Editing a minibinder against alpha-acetolactate decarboxylase

A phenylalanine, set in a helix among glutamates and a leucine, marks this site on the target, alpha-acetolactate decarboxylase from Corynebacterium. A strand and neighbouring loops complete the surface facing a 67-residue minibinder.

Target sequence: MIQRHTIFQNSLMTALLDGIYDGEMTIGDILSKGNFGLGTFDALDGEMLILDGVCHQLTSDGKARIADLDQRTPFTVVTNFVPRIRVDAPRGMRRAELSEFVDSLEPSRNYFYAVRITGRFAEVVTRTVAKQEKPYRPMSEAVGDDTEHHFTNISGTIGGFRTPSYAKGIGIPGCHVHFLDDAHEKGGHVLDYTIDKAIIELCPGTDMELHLPVTAAFQGGNLSPEDLDEQLHTTEIKD

Starting binder: DDDDQGALLKAMWKLMKKLKKEGLWKEYKEAKKYFLKYVRGLNDDDNKEIVEEAKDYFRKLFKKYLN

This is the structural model for those sequences.
């Protein structure tokens, strides 16, 4: 039986896509809402991964640091992770095949899921968005500034969320995940990986607490673009 | 062992995909039910009987449909 579980989200993917890169919530505010999550920082200054209540900033040089609590974020998804499903990941699977395998573990595909994969990876390929300067451009135009990193024979955590297709625009449909190595020194937005020896943990989400910014940028944004599918594809798969 | 669990899960999952691809919808739905029982049993220390039941089901299914 699925247990009630809240996922908190600051802003929308469509807002981020429209160049709304300056938020109103601080990292301290976010960590009061959960201990596990992902997102980004003001000006798209890197990628965010929250593990065990610690917010990591994954910078464009492929390195990681602990974020300051007074930094701001334009987009974050966070929850208090409770592993309801825990299984060994099949060895040798890559991201696309593993995402399909993970879907098969879900009692229902209709829920949100927090996803955590911990262990050793034969390969992890990441990108990390570069810090943007004003005036901000739509995200589909900005992702060309990304830096790709390849890590081999590395231990760490891949974490994030699987968004059901009906919630497109709120989040990125499918499995949106970031990586941080065990030394907390390397990581980024995950493009692909190969499982060596890892454990998959899933936490179903049944309730969404959505925090919409009260800012002029958000009020003026185009959050219902006619080419939404194309913009999501470019930002998710660009590389 | 942990490596054995991952390999077994992959084999079960691949067989389910084969049943679905071949249009064997009744068999697919039954296999998925037992697959989810197996997964649930791994996550509930009190359900060793459910795990063995699911394993037995898939053992028979492998014999019937494995090339």
């Amino acid at each position: 039986m699925i247990q009630r579980h809240t996922i908190f989200q600051n802003s929308l993917m469509t807002a981020l896509l429209d160049g709304i890169y300056d938020g109103e919530m601080t990292i301290g505010d976010i960590l009061s809402k959960g201990n596990f999550g992902l997102g980004t920082f003001d000006a798209l200054d890197g990628e965010m991964l929250i593990l065990d209540g610690v917010c990591h900033q994954l910078t464009s040089d492929g390195k990681a640091r602990i974020a300051d609590l007074d930094q701001r974020t334009p987009f974050t998804v966070v929850t208090n992770f409770v592993p309801r499903i825990r299984v060994d990941a099949p060895r040798g699977m890559r991201r696309a095949e593993l995402s399909e395998f993970v879907d098969s573990l879900e009692p229902s595909r209709n829920y949100f899921y927090a996803v955590r994969i911990t262990g050793r990876f034969a390969e992890v390929v990441t990108r990390t968005v570069a810090k943007q300067e004003k005036p901000y451009r739509p995200m589909s135009e900005a992702v060309g500034d990304d830096t790709e990193h390849h890590f081999t024979n590395i231990s760490g955590t891949i974490g994030g969320f699987r968004t059901p297709s009906y919630a497109k625009g709120i989040g990125i449909p499918g499995c949106h995940v970031h990586f941080l190595d065990d030394a907390h020194e390397k990581g980024g937005h995950v493009l692909d990986y190969t499982i060596d020896k890892a454990i998959i943990e899933l936490c179903p989400g049944t309730d969404m607490e959505l925090h919409l910014p009260v800012t002029a940028a958000f009020q003026g944004g185009n959050l219902s673009p006619e080419d939404l599918d194309e913009q999501l594809h470019t930002t998710e798969i660009k590389d | 062992d942990d490596d054995d669990q991952g390999a077994l899960l992959k084999a079960m999952w691949k067989l389910m995909k084969k049943l679905k691809k071949e249009g064997l919808w009744k068999e697919y739905k039954e296999a998925k039910k037992y697959f989810l029982k197996y997964v649930r049993g791994l996550n509930d220390d009190d359900n060793k009987e459910i795990v063995e039941e699911a394993k037995d089901y898939f053992r028979k299914l492998f014999k019937k449909y494995l090339n």

Every structure and every shift in binding here is a computed prediction, unconfirmed by measurement.

On the binder's first helix, Q5 hydrogen-bonds to the backbone of target D88, L9 and W13 lie against target F101, and K17 pairs with target E100. On its second helix, F35, L36 and V39 gather around target L105. Below, residues numbered 85 or higher are the target's, and the rest are the binder's. Each mutant is compared with the parent sequence, the best design so far, and its edits carry forward only where stated.

Consider K17R with K32F. Does the pair raise, lower or preserve binding? It lowers predicted binding sharply. In the parent sequence, K17 forms a salt bridge with target E100, while K32 only grazes S104. The mutant cannot be placed reliably on the target, so no new contacts explain the loss.

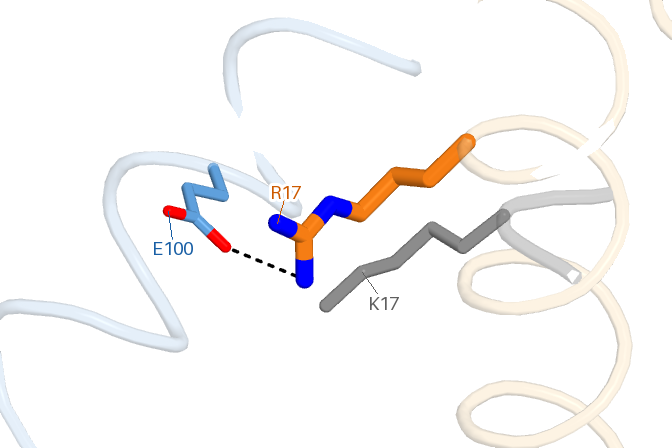
K17R beside target E100, with the old side chain gray, the new one orange and the target blue. In every panel, a dashed line is a polar contact in that particular model; the text counts only contacts that most of the models share.

Could R40A with L42V give the binder a tighter hold? Yes, a tighter hold is predicted, and this mutant becomes the parent sequence. Position 40 has no lasting target contact either way, and valine at 42 brushes target V87 just as leucine does. The contacts leave the gain unexplained.

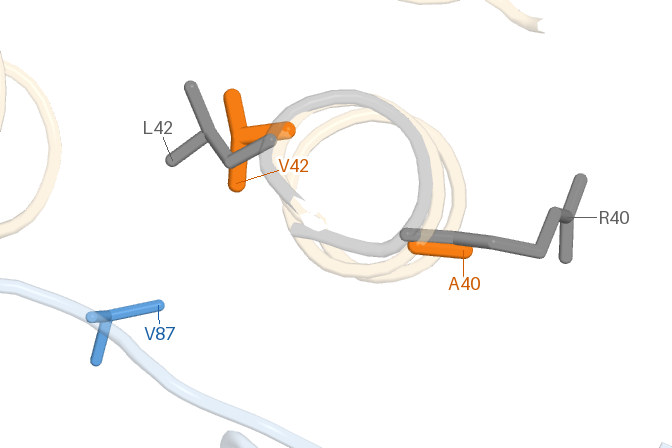
L42V and R40A, shown with target V87.

Are G6K, K14Y and K17Y together expected to enhance or reduce affinity? They are expected to reduce it greatly. K6 rests on target D88 and Y14 hydrogen-bonds to E97. Y17 gives up the E100 salt bridge, though binder K20 picks it up. Q5 loses its hold on D88, which may outweigh the additions.

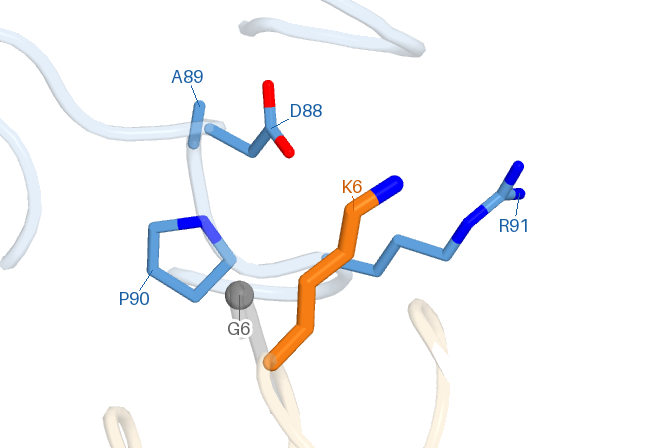
G6K beside target D88, A89, P90 and R91.

What is the binding consequence of F35R with L36F? Predicted binding is reduced. F36 extends from target L105 to E106 and P107, but R35 trades packing against S104 and L105 for hydrogen bonds to S104, and the K17 salt bridge disappears. Polar bonds may be a poor substitute for covering L105.

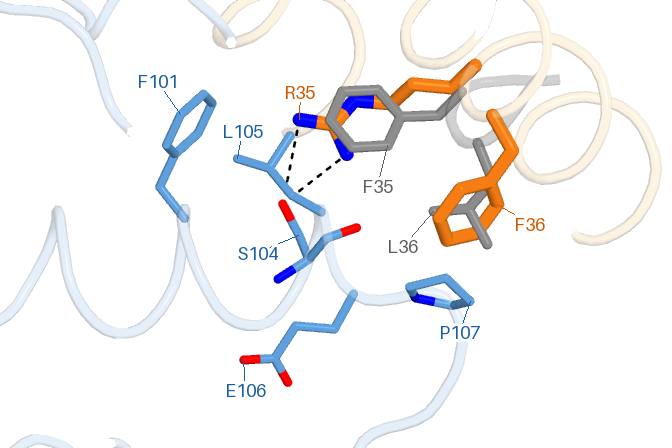
L36F and F35R among target S104, L105, E106 and P107.

Would F35M with N43H strengthen the binder's grip? No, the modelled grip weakens markedly. Methionine only skims target S104 and L105, where the phenyl ring sits snugly. H43 still meets R86 but lacks asparagine's hydrogen bond to its backbone. Either loss could matter.

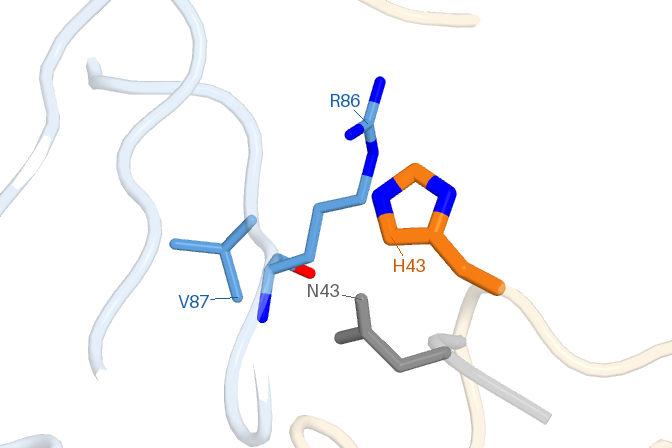
N43H beside target R86 and V87, with the old binder laid onto the new pose.

Consider Q5R, L9M and V42F. Does binding rise, fall or hold? It is predicted to fall steeply. M9 keeps leucine's contacts with target V87 and F101, and F42 settles against V87. R5, however, loses glutamine's packing and backbone hydrogen bond at D88, plausibly releasing an anchor on the strand.

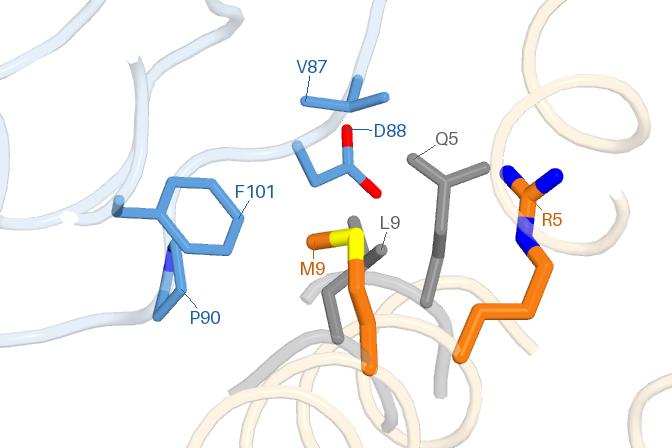
L9M and Q5R with target V87, D88, P90 and F101.

Could D1S, D2G and D3E tighten the hold on the target? Yes, the computed hold is tighter, and this mutant becomes the parent sequence. The binder's tip hardly engages the target, with a light touch on D88 passing from position 3 to position 2. Shedding two negative charges may ease repulsion from that aspartate.

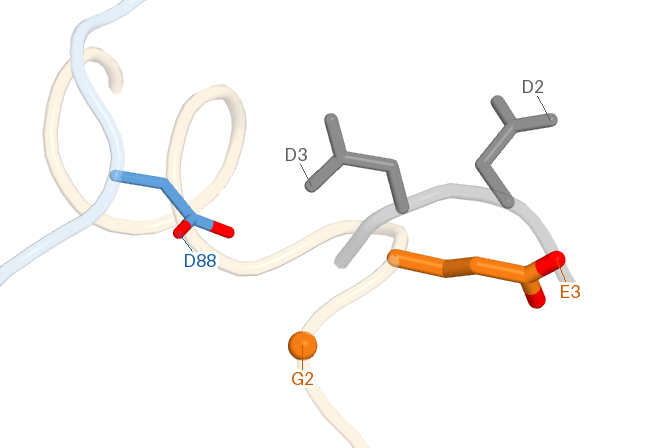
D3E and D2G near target D88.

Is the combination of G6W, L9Y and V39W expected to enhance or reduce affinity? A large reduction is expected, and no dependable bound arrangement emerges. In the parent sequence, G6 skims target D88 to P90, L9 fits against V87 and F101, and V39 against I85 and L105. Three bulky aromatics may simply not fit.

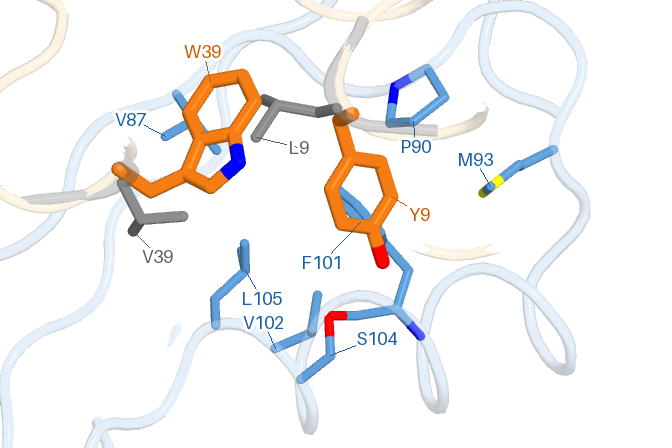
L9Y and V39W laid onto the earlier design's pose, near target V87, F101 and L105.

What does Q5K with G41N mean for binding? Reduced binding is predicted. Position 41 makes no steady target contact before or after. K5 merely grazes target D88, giving up the backbone hydrogen bond, and L36 slips off L105. An opposite charge near D88 apparently does not replace glutamine's amide.

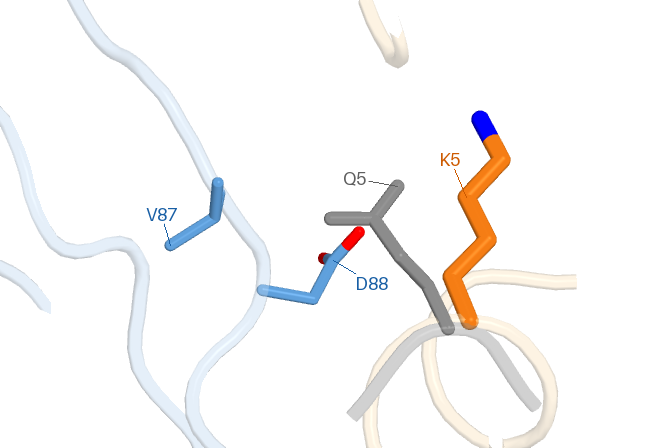
Q5K beside target V87 and D88.

Would K10R with V39L strengthen the grip? No, the predicted grip is far weaker. R10 retains target P90 and M93, adding a hydrogen bond to the R91 backbone and a salt bridge with E97. But L39 loses valine's contact with I85, and L36 leaves L105, so disturbed nonpolar packing may cost more than the polar bonds return.

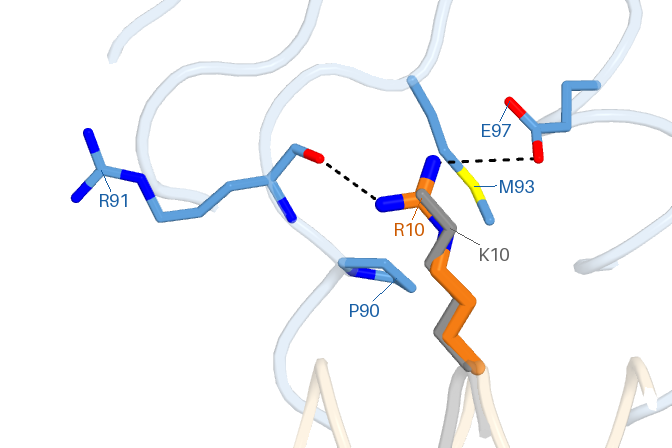
K10R among target P90, R91, M93 and E97.

Consider Q5M with K17Y. Is binding raised, lowered or preserved? It is lowered substantially in the prediction. M5 lies against target V87 and D88 but cannot donate glutamine's hydrogen bond, and uncharged Y17 scarcely reaches E100. Losing both polar links is a likely cause.

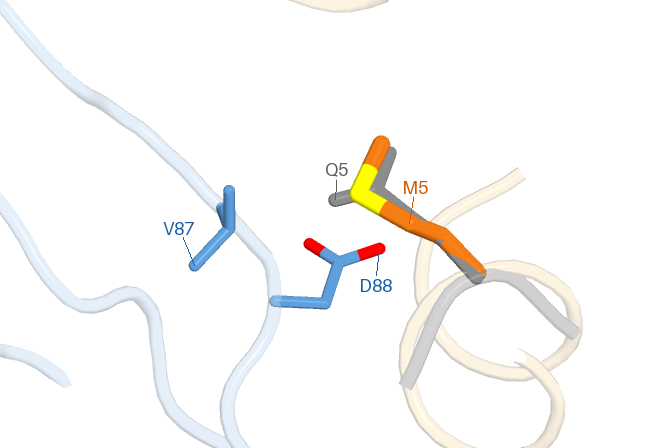
Q5M next to target V87 and D88.

Could K10R, K14Y and L36F give a tighter hold? No, the modelled hold is much looser. R10 adds a hydrogen bond to the backbone of target R91, and F36 adds contact with E106. Y14 forfeits the salt bridge that K14 makes with E97 in this parent sequence, a possible cost that the combined edits do not isolate.

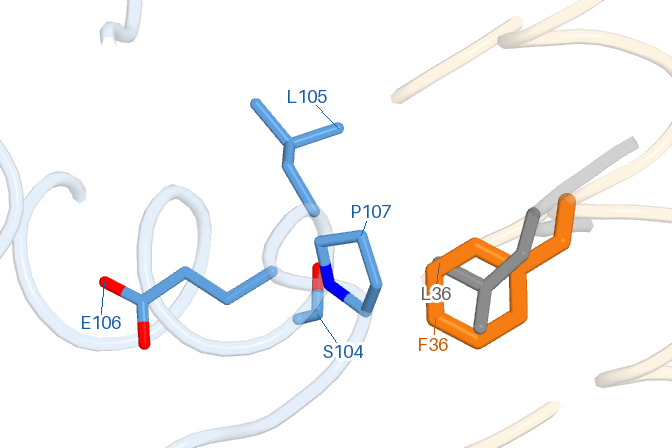
L36F beside target S104, L105, E106 and P107.

Should G6D, K17L and L36Q enhance or reduce affinity? They are expected to reduce it severely, and the mutant's placement is uncertain. Judging from the old contacts, D6 brings a like charge toward target D88, L17 cannot pair with E100, and Q36 sets a polar group against nonpolar L105 and P107.

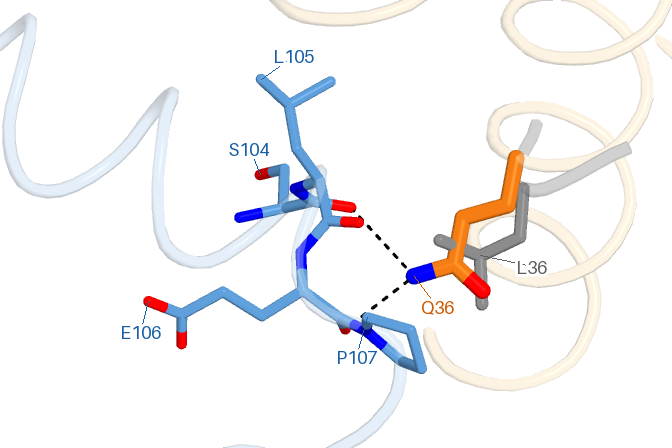
L36Q with target S104, L105, E106 and P107.

How does binding respond to Q5M, W13R and L36Y? Computed binding is greatly reduced, with no trustworthy model of the complex. In the parent sequence, W13 spans target M93, E97, E100 and F101, a surface arginine probably covers poorly. The loss of Q5's hydrogen bond and extra bulk beside L105 could also contribute.

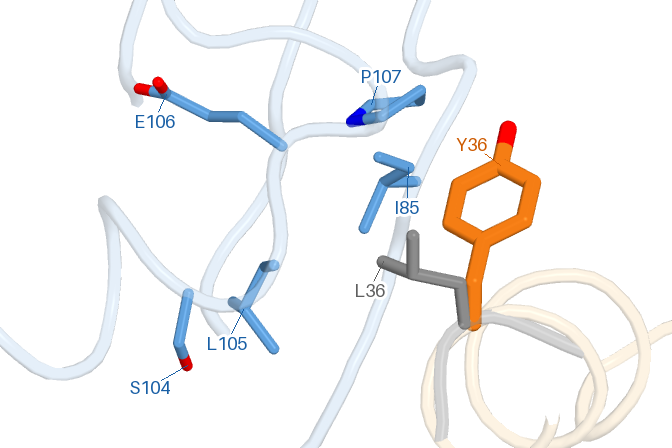
L36Y laid onto the earlier design's pose, near target I85, L105 and P107.

Would Q5L, L9N and K17R make the grip firmer? No, it is predicted to weaken a great deal. R17 preserves the salt bridge with target E100, while L5 touches D88 without a hydrogen bond. N9 bonds to that backbone instead, abandoning V87 and F101. K10, W13 and F35 also lose contacts, suggesting a shifted interface.

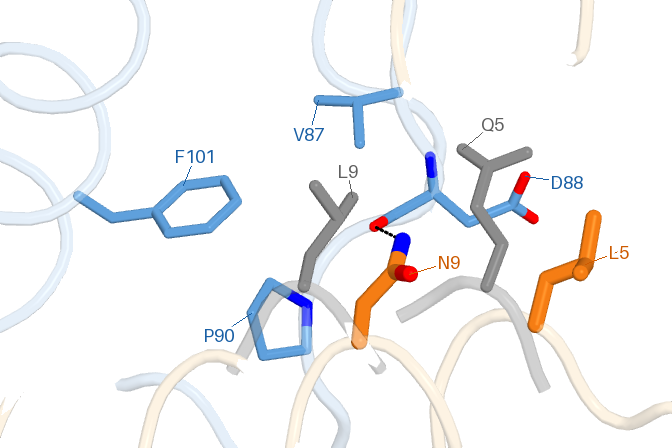
L9N and Q5L among target V87, D88, P90 and F101.

Consider K10Y with F35Q. Does the pair raise, lower or preserve binding? It lowers modelled binding heavily. Y10 rests on target P90 and M93 as lysine does. Q35 hydrogen-bonds to the S104 backbone, but positions 35, 36 and 39 all stop packing against L105, which probably explains much of the drop.

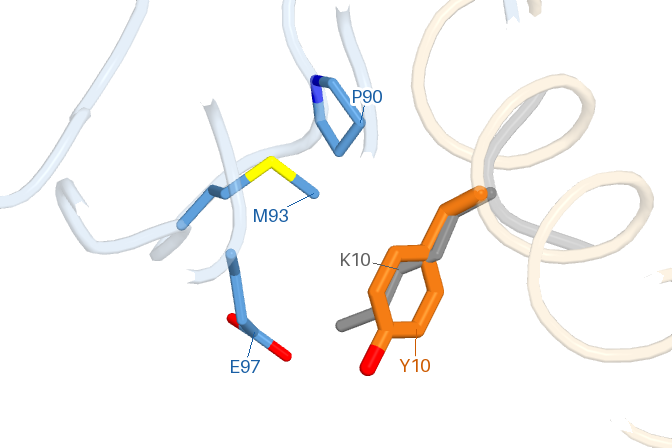
K10Y beside target P90, M93 and E97.

Could Q5N, K14R and K17E tighten the binder's hold? No, a far looser hold is predicted. N5 hydrogen-bonds to target D88 through its own backbone but loses glutamine's packing, and R14 keeps the E97 salt bridge. E17 now faces E100 with a like charge, as binder D4 does D88, so repulsion is a reasonable suspect.

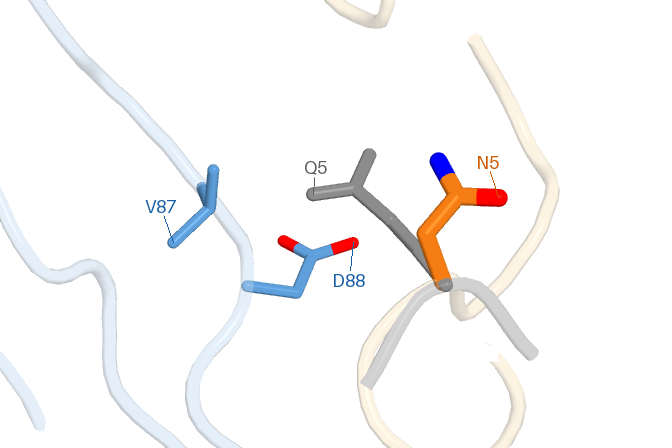
Q5N near target V87 and D88.

The best design overall carries D1S, D2G, D3E, R40A and L42V. It is predicted to bind better than the start, and its interface is modelled with confidence.

Final binder: SGEDQGALLKAMWKLMKKLKKEGLWKEYKEAKKYFLKYVAGVNDDDNKEIVEEAKDYFRKLFKKYLN

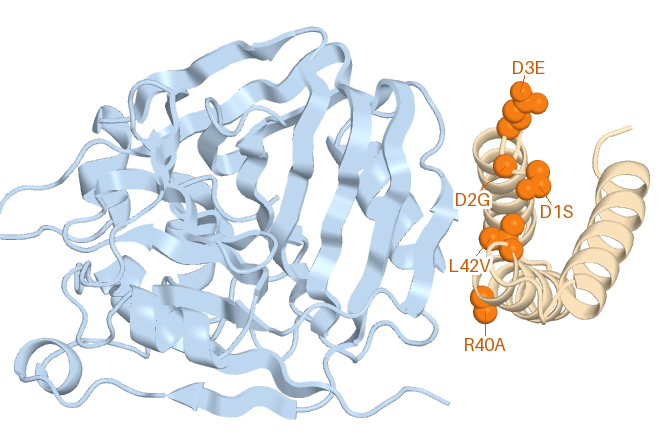
The whole final complex, with the target pale blue, the binder pale orange and side chains that differ from the start as orange spheres.

The predictions favor a nonpolar centre. Leucine at binder position 9 meets target V87 and F101, and tryptophan at 13 spreads from M93 to F101. Phenylalanine at 35, leucine at 36 and compact valine at 39 enclose target L105. Around that centre, they favor the amides Q5 and N43 for bonding to the target backbone at D88 and R86, K10 lying along P90 and M93, and positive charges at 14 and 17 opposite E97 and E100.

Because every mutant combines edits, these individual preferences remain inferences. The predicted gains come from the margins, including a less acidic N-terminus, with the central side chains left alone. The predictions argue against crowding the centre with larger rings, exchanging its nonpolar packing for hydrogen bonds, replacing Q5, or placing acidic side chains near target D88 and E100.